Interface edits in an antibody Fv designed against a Tahibacter antitoxin

Target, an MbcA/ParS/Xre antitoxin family protein from Tahibacter: MSAPPHQSNSAVLADLARQARTARGELQAAQEAFARRALTLYESLRIIDDSLVQLATHVLGNSVIASTWLCSRNHHLSQRTPLEVLMVGDREAVVNELMRLEHGVY

Starting Fv: VH: EVQLVQSGAEVKKPGSSVKVSCKASGYDIEDLIIHWVRQAPGQSLEWIGYIFHPIDLTDYNQKFKNRATLTVDNPTNTAYMELSSLRSEDTAFYYCVNMRSGIAYWGQGTLVTVSS VL: DIQLTQSPSTLSASVGDRVTITCRASESITEGGTNFLTWFQQKPGKAPKLLMYAASKLQSGVPSRFSGSGSGTEFTLTISSLQPDDFATYYCQQSDNFPFSFGQGTKVEVK

Structure prediction before any mutation:
Amino acid sequence: MSAPPHQSNSAVLADLARQARTARGELQAAQEAFARRALTLYESLRIIDDSLVQLATHVLGNSVIASTWLCSRNHHLSQRTPLEVLMVGDREAVVNELMRLEHGVY
Amino acid sequence: EVQLVQSGAEVKKPGSSVKVSCKASGYDIEDLIIHWVRQAPGQSLEWIGYIFHPIDLTDYNQKFKNRATLTVDNPTNTAYMELSSLRSEDTAFYYCVNMRSGIAYWGQGTLVTVSS
Amino acid sequence: DIQLTQSPSTLSASVGDRVTITCRASESITEGGTNFLTWFQQKPGKAPKLLMYAASKLQSGVPSRFSGSGSGTEFTLTISSLQPDDFATYYCQQSDNFPFSFGQGTKVEVK
């Protein structure tokens, strides 16, 4: 395959840069939507299990971080989210992970 | 305790970029929530953003969103803050800090001076 | 965004004085009964040091002459009997929502 002309190569790189900017924008929008939904779920969980919500907020610093953590896959939970673990009844596993994070500083 | 050791002072020209490193010792950096904060000489503190790498969570102060990039390199246990399109107003001490409820372990700070 | 305003900006005091610094938030930073306000102490050439968190909880190793109070939008840091080591700049910081923000600082200096 012959190399594309210089002008054609420049046009291809410009288009790739535009696609990358679009992809970053889409990722940001998805992350924002995810954060909003996580907070809504977190407030619902507060009604059901206020003590767990208080612990997670304390350990992680605020409700924005804590709600996102609750809804994110976790290596120590076999790539399940803490919310999924709670739904199958294993609250102790979620509490243990929060306690591990709290004690992760000497 | 966790210690955060930052890279040395930098002198940069306007329009260039800087990348400040923050090496953690005592704990795995993936167990930390690393915030970046700056302080212009004689001024108050200003929050740049944070990274919690294990869940790929980052967020930025809108002021820096198009110029700042926070990353982590697990093999070296090091967090990085890159700030592009530097201006004289970016002259400041830059800090990494492991910050949570009741916890704030600060790096020693990195002076970045932007001048022509 | 949540703005924090400290008063006074500068405070001249003598050893033994009772010192009170205030921090006002532009909106409530109390959520679920928790105050997301932290106080830092900073001396020249050094990184800030955590003094108090959750408005009123004293950090380990910080002298008991430091106390904090308040909720909602109004918070105070009190030093009951100022010591030579306490001449420094004090910052309040909120972590209730992003972006995190700091007060402009209160410099406590020798009278």

The site was largely helical. In the starting model, the heavy chain covered target Leu60, Ile65, Trp69 and Leu101 and reached the target's C-terminal Gly104, Val105 and Tyr106. The light chain met a more polar stretch, including target Gln54, Thr57, Asn62 and Ser63. Residues are numbered sequentially along each chain, not by an antibody scheme.

All structures were computed, and each effect reflects a prediction of interface quality rather than a measurement. Each mutant was made from, and compared with, the best design so far, called the template.

1. Heavy-chain Tyr27Leu + Leu32Lys + Ser101Arg. Tyr27 lay against the last three target residues and hydrogen-bonded to the backbone there, Leu32 grazed target Val105, and Ser101 hydrogen-bonded to target His58. The mutant was predicted to impair binding severely, and the Fv could not be placed reliably. Loss of the ring or the addition of two long, positive side chains may have been responsible.

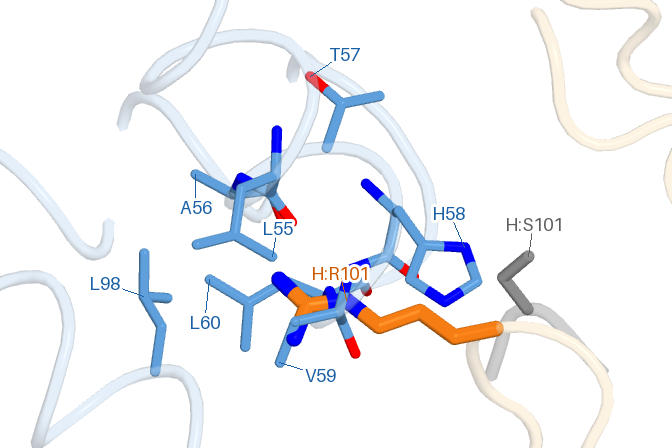
Heavy-chain Ser101Arg overlaid on the template pose, with the old side chain gray, the new one orange, and target residues, including His58, Val59 and Leu60, blue. Dashes in these pictures mark polar contacts in a single prediction; some don't hold up in repeat predictions, and the text doesn't count them.

2. Heavy-chain Gly26Thr + Tyr27Arg + Arg100Trp. Gly26 had no stable contact, Tyr27 held the target's C-terminus, and Arg100 hydrogen-bonded to the backbone of target Leu101. Predicted affinity fell sharply. No dependable complex emerged, but a rigid indole may have been a poor substitute for the flexible hydrogen-bond donor at position 100, and the Tyr27 ring was again missing.

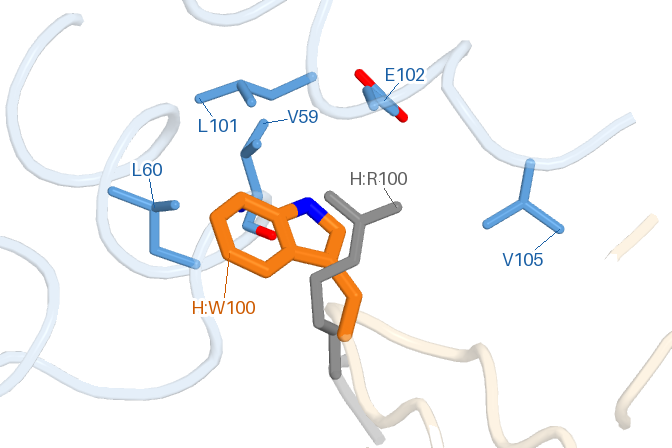
Heavy-chain Arg100Trp overlaid on the template pose, near target Val59, Leu101 and Glu102.

3. Heavy-chain Ser101Tyr. This CDR-H3 serine touched and hydrogen-bonded to target His58. The edit was predicted to be neutral and was not kept. Tyrosine rested against His58 without the hydrogen bond, suggesting that the bond was dispensable or that ring packing compensated for it.

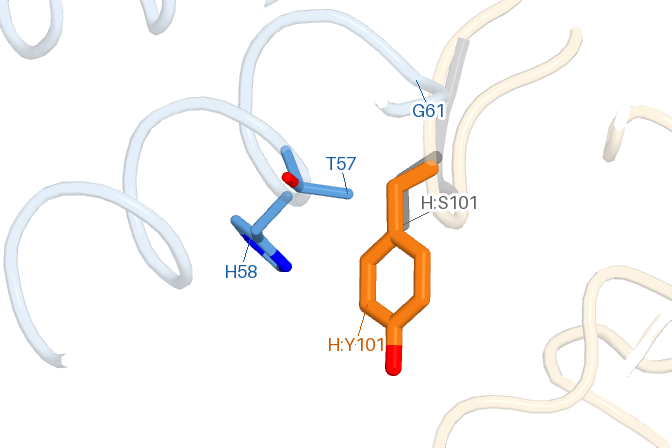
Heavy-chain Ser101Tyr with target Thr57, His58 and Gly61.

4. Heavy-chain Tyr50Trp + light-chain Gly32Val + light-chain Phe36Trp. Tyr50 contacted target Ile65, the Gly32 backbone hydrogen-bonded to target Gln54, and Phe36 lay against target Thr57. The calculation strongly disfavored the mutant and left its docking uncertain. All three side chains grew, so crowding was a plausible cause.

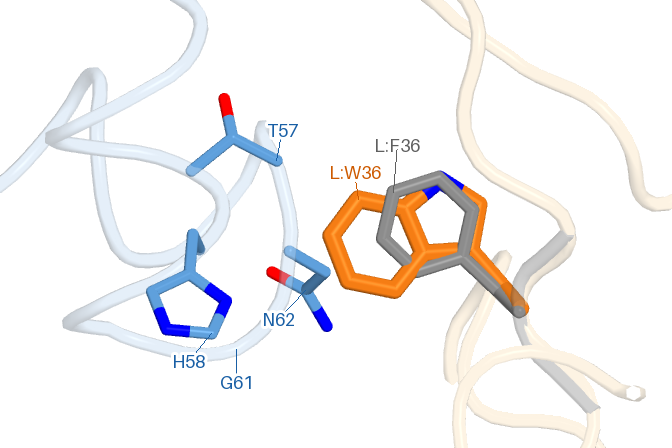
Light-chain Phe36Trp overlaid on the template pose, near target Thr57, His58 and Asn62.

5. Heavy-chain Tyr27Asn + heavy-chain Leu32Tyr + light-chain Gly32Leu. Tyr27 and, marginally, Leu32 touched the target's C-terminus, while Gly32 bonded to target Gln54. The combination was predicted to be highly deleterious, with no well-defined binding mode. A ring at heavy-chain position 32 may not have replaced the one lost at 27, or leucine may have strained the glycine-containing CDR-L1 loop.

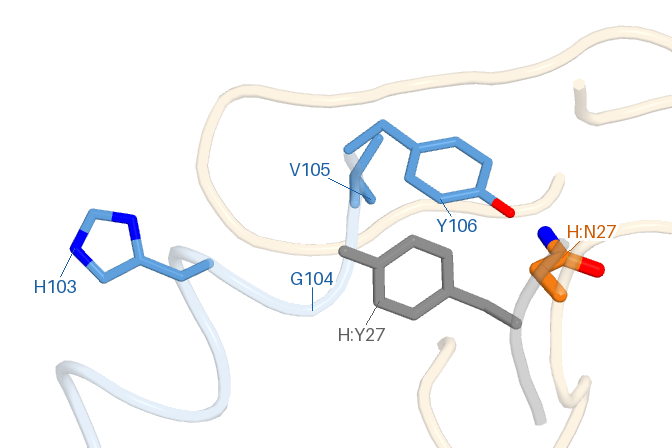
Heavy-chain Tyr27Asn overlaid on the template pose, near target Gly104, Val105 and Tyr106.

6. Heavy-chain Glu30Tyr + Met99Gln + Ser101Thr. Of the old residues, only Ser101 had a persistent partner, target His58. Predicted affinity rose, and the mutant became the template. Thr101 packed against His58 and hydrogen-bonded to its backbone, Tyr30 brushed target His75 and His76, and Gln99 made no stable contact. Heavy-chain Asp31, Ile33 and Ile55 gained contacts with target Leu101, Ile65 and Thr68, respectively, while heavy-chain Val2 left target Val105. Closer seating of the heavy-chain loops may explain the gain, which could not be assigned to one edit.

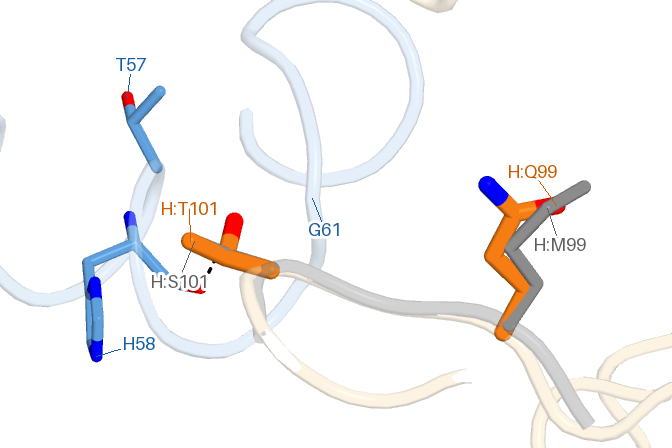
Heavy-chain Ser101Thr + Met99Gln with target Thr57, His58 and Gly61.

7. Heavy-chain Leu57Gln. Leu57, in CDR-H2, rested on target Thr68. Predicted affinity was essentially unchanged, and the template was retained. Glutamine kept that contact, so a strictly hydrophobic side chain seemed unnecessary. New hydrogen bonds from heavy-chain Pro54 and Asp56 to target His75 brought no evident advantage.

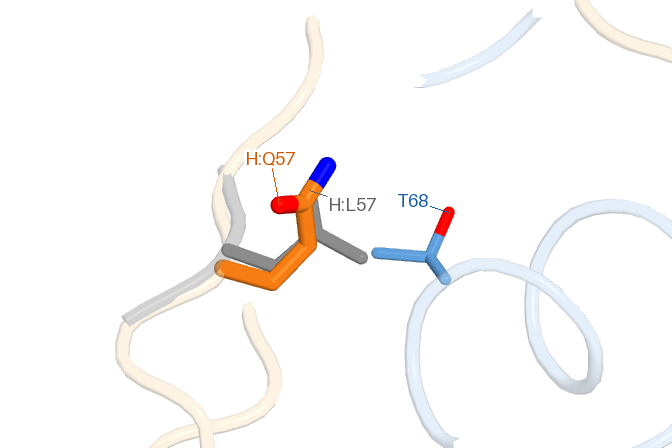
Heavy-chain Leu57Gln with target Thr68.

8. Heavy-chain Tyr27Ser + Leu57Ile + Arg100Pro. In this template, Tyr27 touched target Gly104 and Tyr106 and bonded to the target backbone at Leu101 and Gly104. Leu57 met target Thr68, and Arg100 formed a salt bridge with target Glu102. The edits were predicted to impair binding greatly, and no trustworthy arrangement was found. Serine lacks the reach of tyrosine, and proline removes a charge while constraining CDR-H3; either could have contributed.

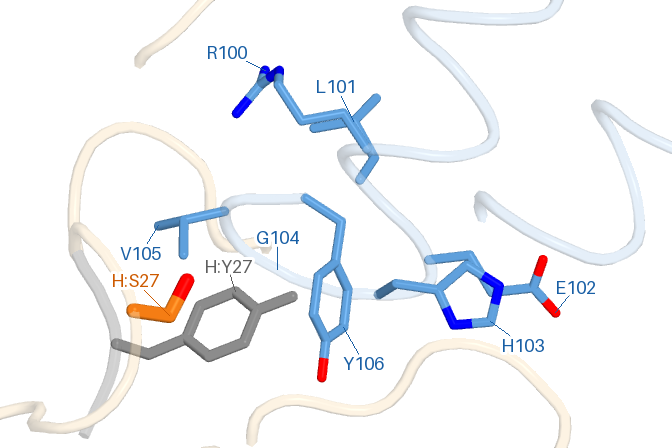
Heavy-chain Tyr27Ser with target Leu101, Gly104, Val105 and Tyr106.

9. Light-chain Ser95Asn. The backbone of this CDR-L3 residue hydrogen-bonded to target Asn62. The calculation was indifferent to the edit, which was dropped. The bond survived, presumably because it did not involve the side chain. Light-chain Glu31 lost both its salt bridge to target Arg46 and its proximity to the like-charged target Glu43.

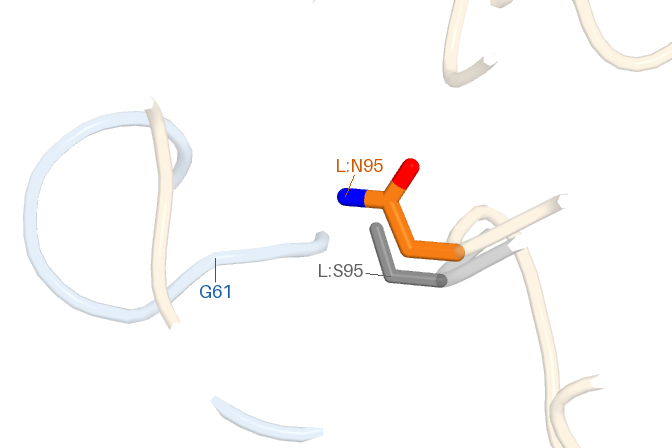
Light-chain Ser95Asn with target Gly61.

10. Heavy-chain Tyr50Phe + Asp59Leu + Thr101Val. Tyr50 touched target Ile65, Asp59 had no regular partner, and Thr101 touched target His58 and bonded to its backbone. The mutant was predicted to be neutral and was set aside. Phe50 still met Ile65, Val101 contacted target His58 and Gly61, and Leu59 remained unengaged. Light-chain Phe98 gained contact with target Asn62, while heavy-chain Arg100 lost its salt bridge. Packing thus appeared to matter more than the hydroxyl groups at positions 50 and 101.

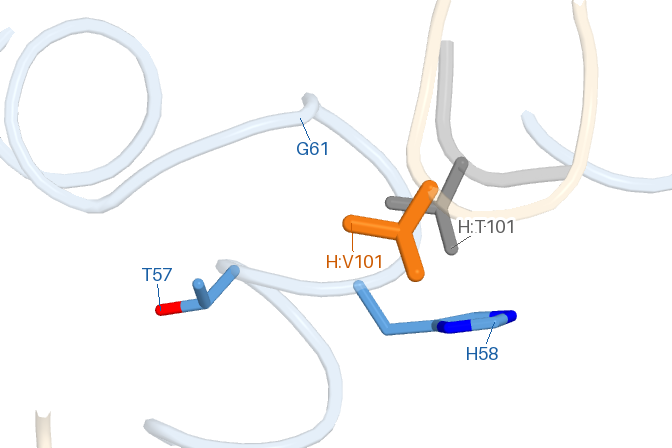
Heavy-chain Thr101Val with target Thr57, His58 and Gly61.

11. Light-chain Asp96Gly. Asp96 only skimmed target Asn62 and Val64. Predicted affinity held level, leaving the template unchanged. Glycine made the same marginal contacts, suggesting that the carboxylate contributed little.

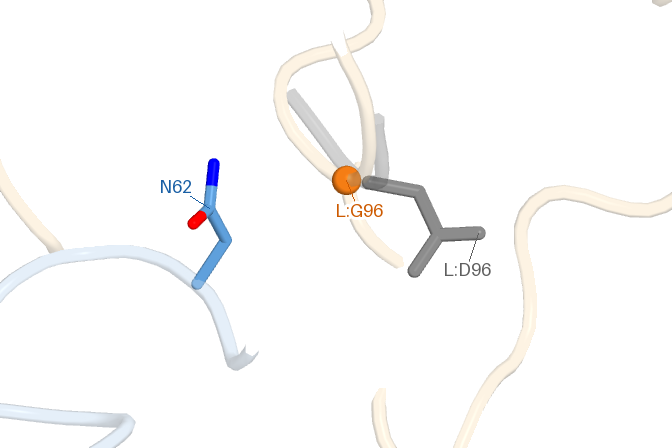
Light-chain Asp96Gly with target Asn62.

12. Heavy-chain Tyr27Gly + Tyr50Trp + Phe52Arg. Tyr27 engaged the target's C-terminus, Tyr50 met target Ile65, and Phe52 lay against target Leu60 and Leu101. The mutant was heavily disfavored by the calculation, and its contacts could not be determined. Likely liabilities included the removal of two rings and the placement of a charge beside two leucines.

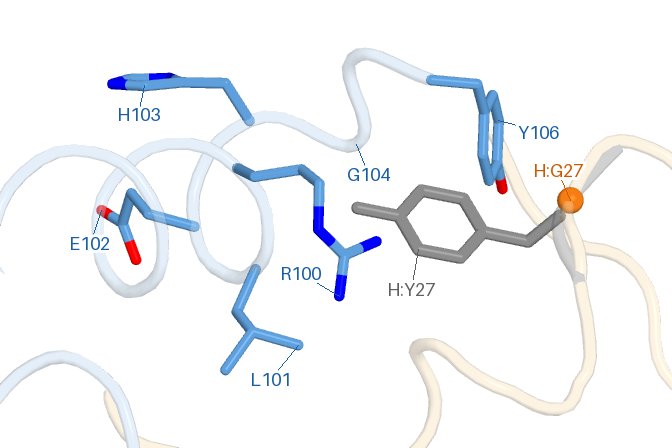
Heavy-chain Tyr27Gly overlaid on the template pose, near target Leu101, Gly104 and Tyr106.

13. Heavy-chain Asp31Trp + heavy-chain Tyr50Ile + light-chain Phe100Leu. Asp31 formed a salt bridge with target Arg100 and touched target Leu101, Tyr50 contacted target Ile65, and Phe100 grazed target Asn62. Predicted affinity fell. Trp31 reached target His76 and Leu101 but could not pair with the arginine, Ile50 kept Ile65, and Leu100 had no stable contact. Heavy-chain Tyr27 lost its bond to target Gly104, and heavy-chain Ile33 and Leu57 parted from target Ile65 and Thr68. The lost charge pair and looser packing may both have mattered.

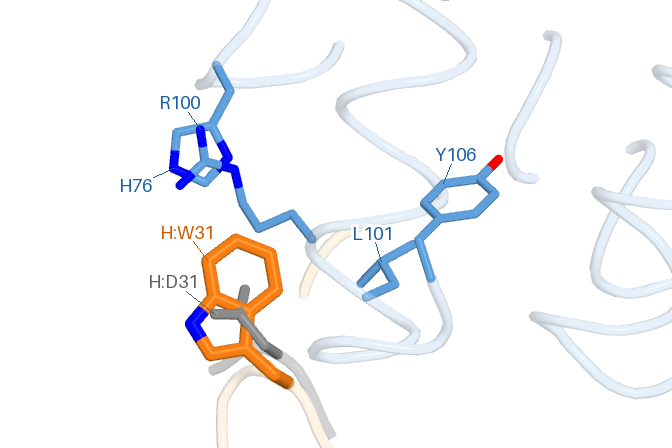
Heavy-chain Asp31Trp with target His76, Arg100, Leu101 and Tyr106.

14. Heavy-chain Tyr30Arg + heavy-chain Phe52Trp + light-chain Phe98Tyr. Tyr30 lightly touched target His75 and His76, Phe52 sat against target Leu60 and Leu101, and Phe98 covered target Val64 and Ile65. The edits were predicted to be strongly deleterious. Without a reliable model the cause remained open, although tryptophan may have been too large for the hydrophobic space at position 52.

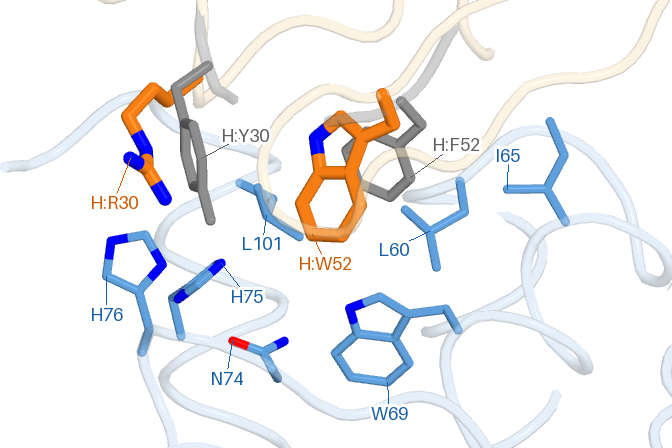
Heavy-chain Phe52Trp + Tyr30Arg overlaid on the template pose, near target Leu60, Trp69, His75 and Leu101.

15. Light-chain Glu31His. Glu31 paired with target Arg46 and hydrogen-bonded to target Ser63, but also lay near target Glu43. The edit was predicted to be neutral and was not adopted. Histidine made no lasting contact, so relief of repulsion may have offset the lost attractions, or this polar edge may have counted for little.

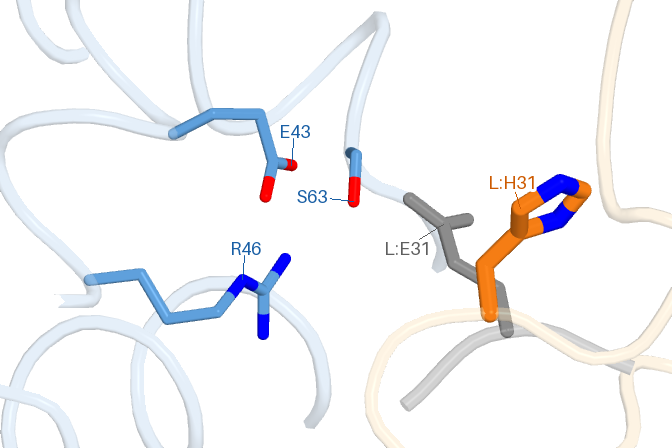
Light-chain Glu31His with target Glu43, Arg46 and Ser63.

16. Heavy-chain Pro54Met. This CDR-H2 proline made only glancing contact with target Arg73 and His75. The edit was predicted to improve binding and was carried into the template. Methionine reached target Leu101, although heavy-chain Tyr27 lost its bond to the backbone of target Gly104. The longer, flexible side chain probably extended the hydrophobic contact, and removing proline may also have relaxed the loop.

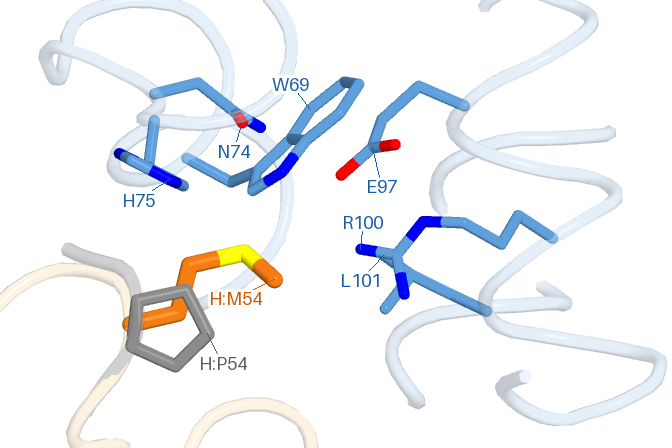
Heavy-chain Pro54Met with target Trp69, Asn74, His75 and Leu101.

17. Heavy-chain Tyr27Phe + heavy-chain Tyr30Leu + light-chain Gly32Asn. Tyr27 now rested on target Gly104 and Val105, Tyr30 lay against target His75, and Gly32 brushed target Arg46 and Gln54. Predicted affinity scarcely moved, and the template stood. Phe27 only grazed target Tyr106, Leu30 kept His75, and Asn32 packed against Arg46. Heavy-chain Phe52 and Met54 gained contacts with target Trp69 and Asn74, respectively, perhaps compensating for the reduced contact at position 27.

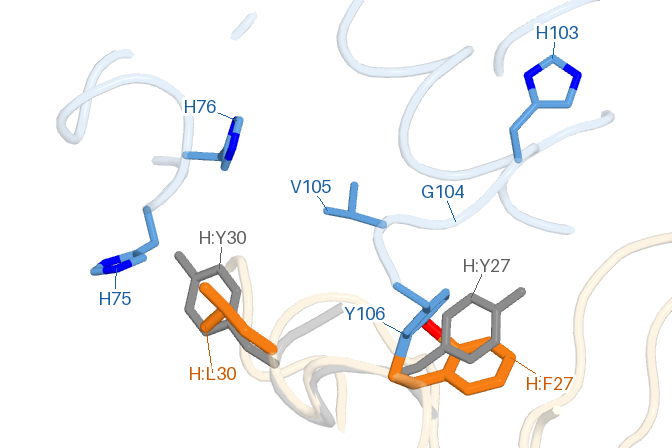
Heavy-chain Tyr27Phe + Tyr30Leu with target His75, Gly104, Val105 and Tyr106.

18. Heavy-chain Tyr30Glu + light-chain Asp96Leu + light-chain Phe98Gly. Tyr30 contacted target His75, Asp96 skimmed target Asn62 and Val64, and Phe98 covered target Val64 and Ile65. The mutant was predicted to be beneficial and became the template. The restored Glu30 touched and hydrogen-bonded to His75, and the Leu96 backbone bonded to Asn62. Gly98 had no stable contact, but heavy-chain Leu57 now reached Ile65. The new bonds and packing may have outweighed the lost ring, although no edit was tested alone.

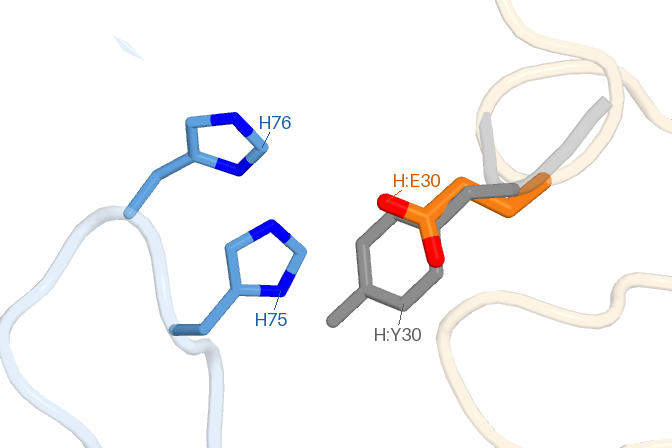
Heavy-chain Tyr30Glu with target His75 and His76.

Mutant 18 was the best design overall: VH: EVQLVQSGAEVKKPGSSVKVSCKASGYDIEDLIIHWVRQAPGQSLEWIGYIFHMIDLTDYNQKFKNRATLTVDNPTNTAYMELSSLRSEDTAFYYCVNQRTGIAYWGQGTLVTVSS VL: DIQLTQSPSTLSASVGDRVTITCRASESITEGGTNFLTWFQQKPGKAPKLLMYAASKLQSGVPSRFSGSGSGTEFTLTISSLQPDDFATYYCQQSLNGPFSFGQGTKVEVK

It differed from the start by heavy-chain Pro54Met + Met99Gln + Ser101Thr and light-chain Asp96Leu + Phe98Gly. The calculation strongly favored it over the starting Fv and modelled its interface with confidence.

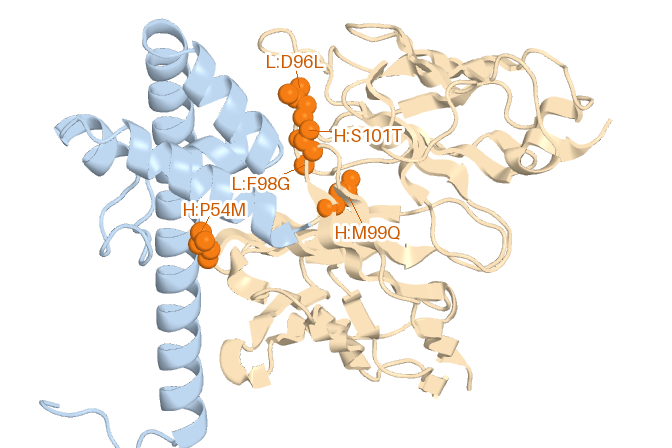
The whole final complex, with the target pale blue, the Fv pale orange, and side chains that differ from the start as orange spheres.

Overall, the predictions favored hydrophobic cover of target Leu60, Ile65, Thr68 and Trp69 by heavy-chain Ile33, Tyr50, Phe52, Ile55 and Leu57. At the target's C-terminus they favored an aromatic residue at heavy-chain position 27, accompanied by heavy-chain Ile103. Heavy-chain Met54 gave the only gain traceable to a single edit, although its contact with target Leu101 did not persist in the final model.

Polar contacts surrounded this core. Heavy-chain Glu30 and Asp31 met target His75 and Arg100, heavy-chain Arg100 bonded to the backbone of target Val59, and the light-chain backbone at positions 95 and 96 held target Asn62, which light-chain Phe36 also touched. Heavy-chain position 101 appeared to need an uncharged side chain able to pack against target His58, whereas light-chain Glu31 and Phe98 were replaceable.

The predictions disfavored mutants with a nonaromatic residue at heavy-chain position 27, tryptophan at heavy-chain 31 or 50, replacement of heavy-chain Phe52 or Arg100, or valine or leucine at light-chain 32. Each of these came with other edits, so they are changes to approach with caution rather than individually established causes.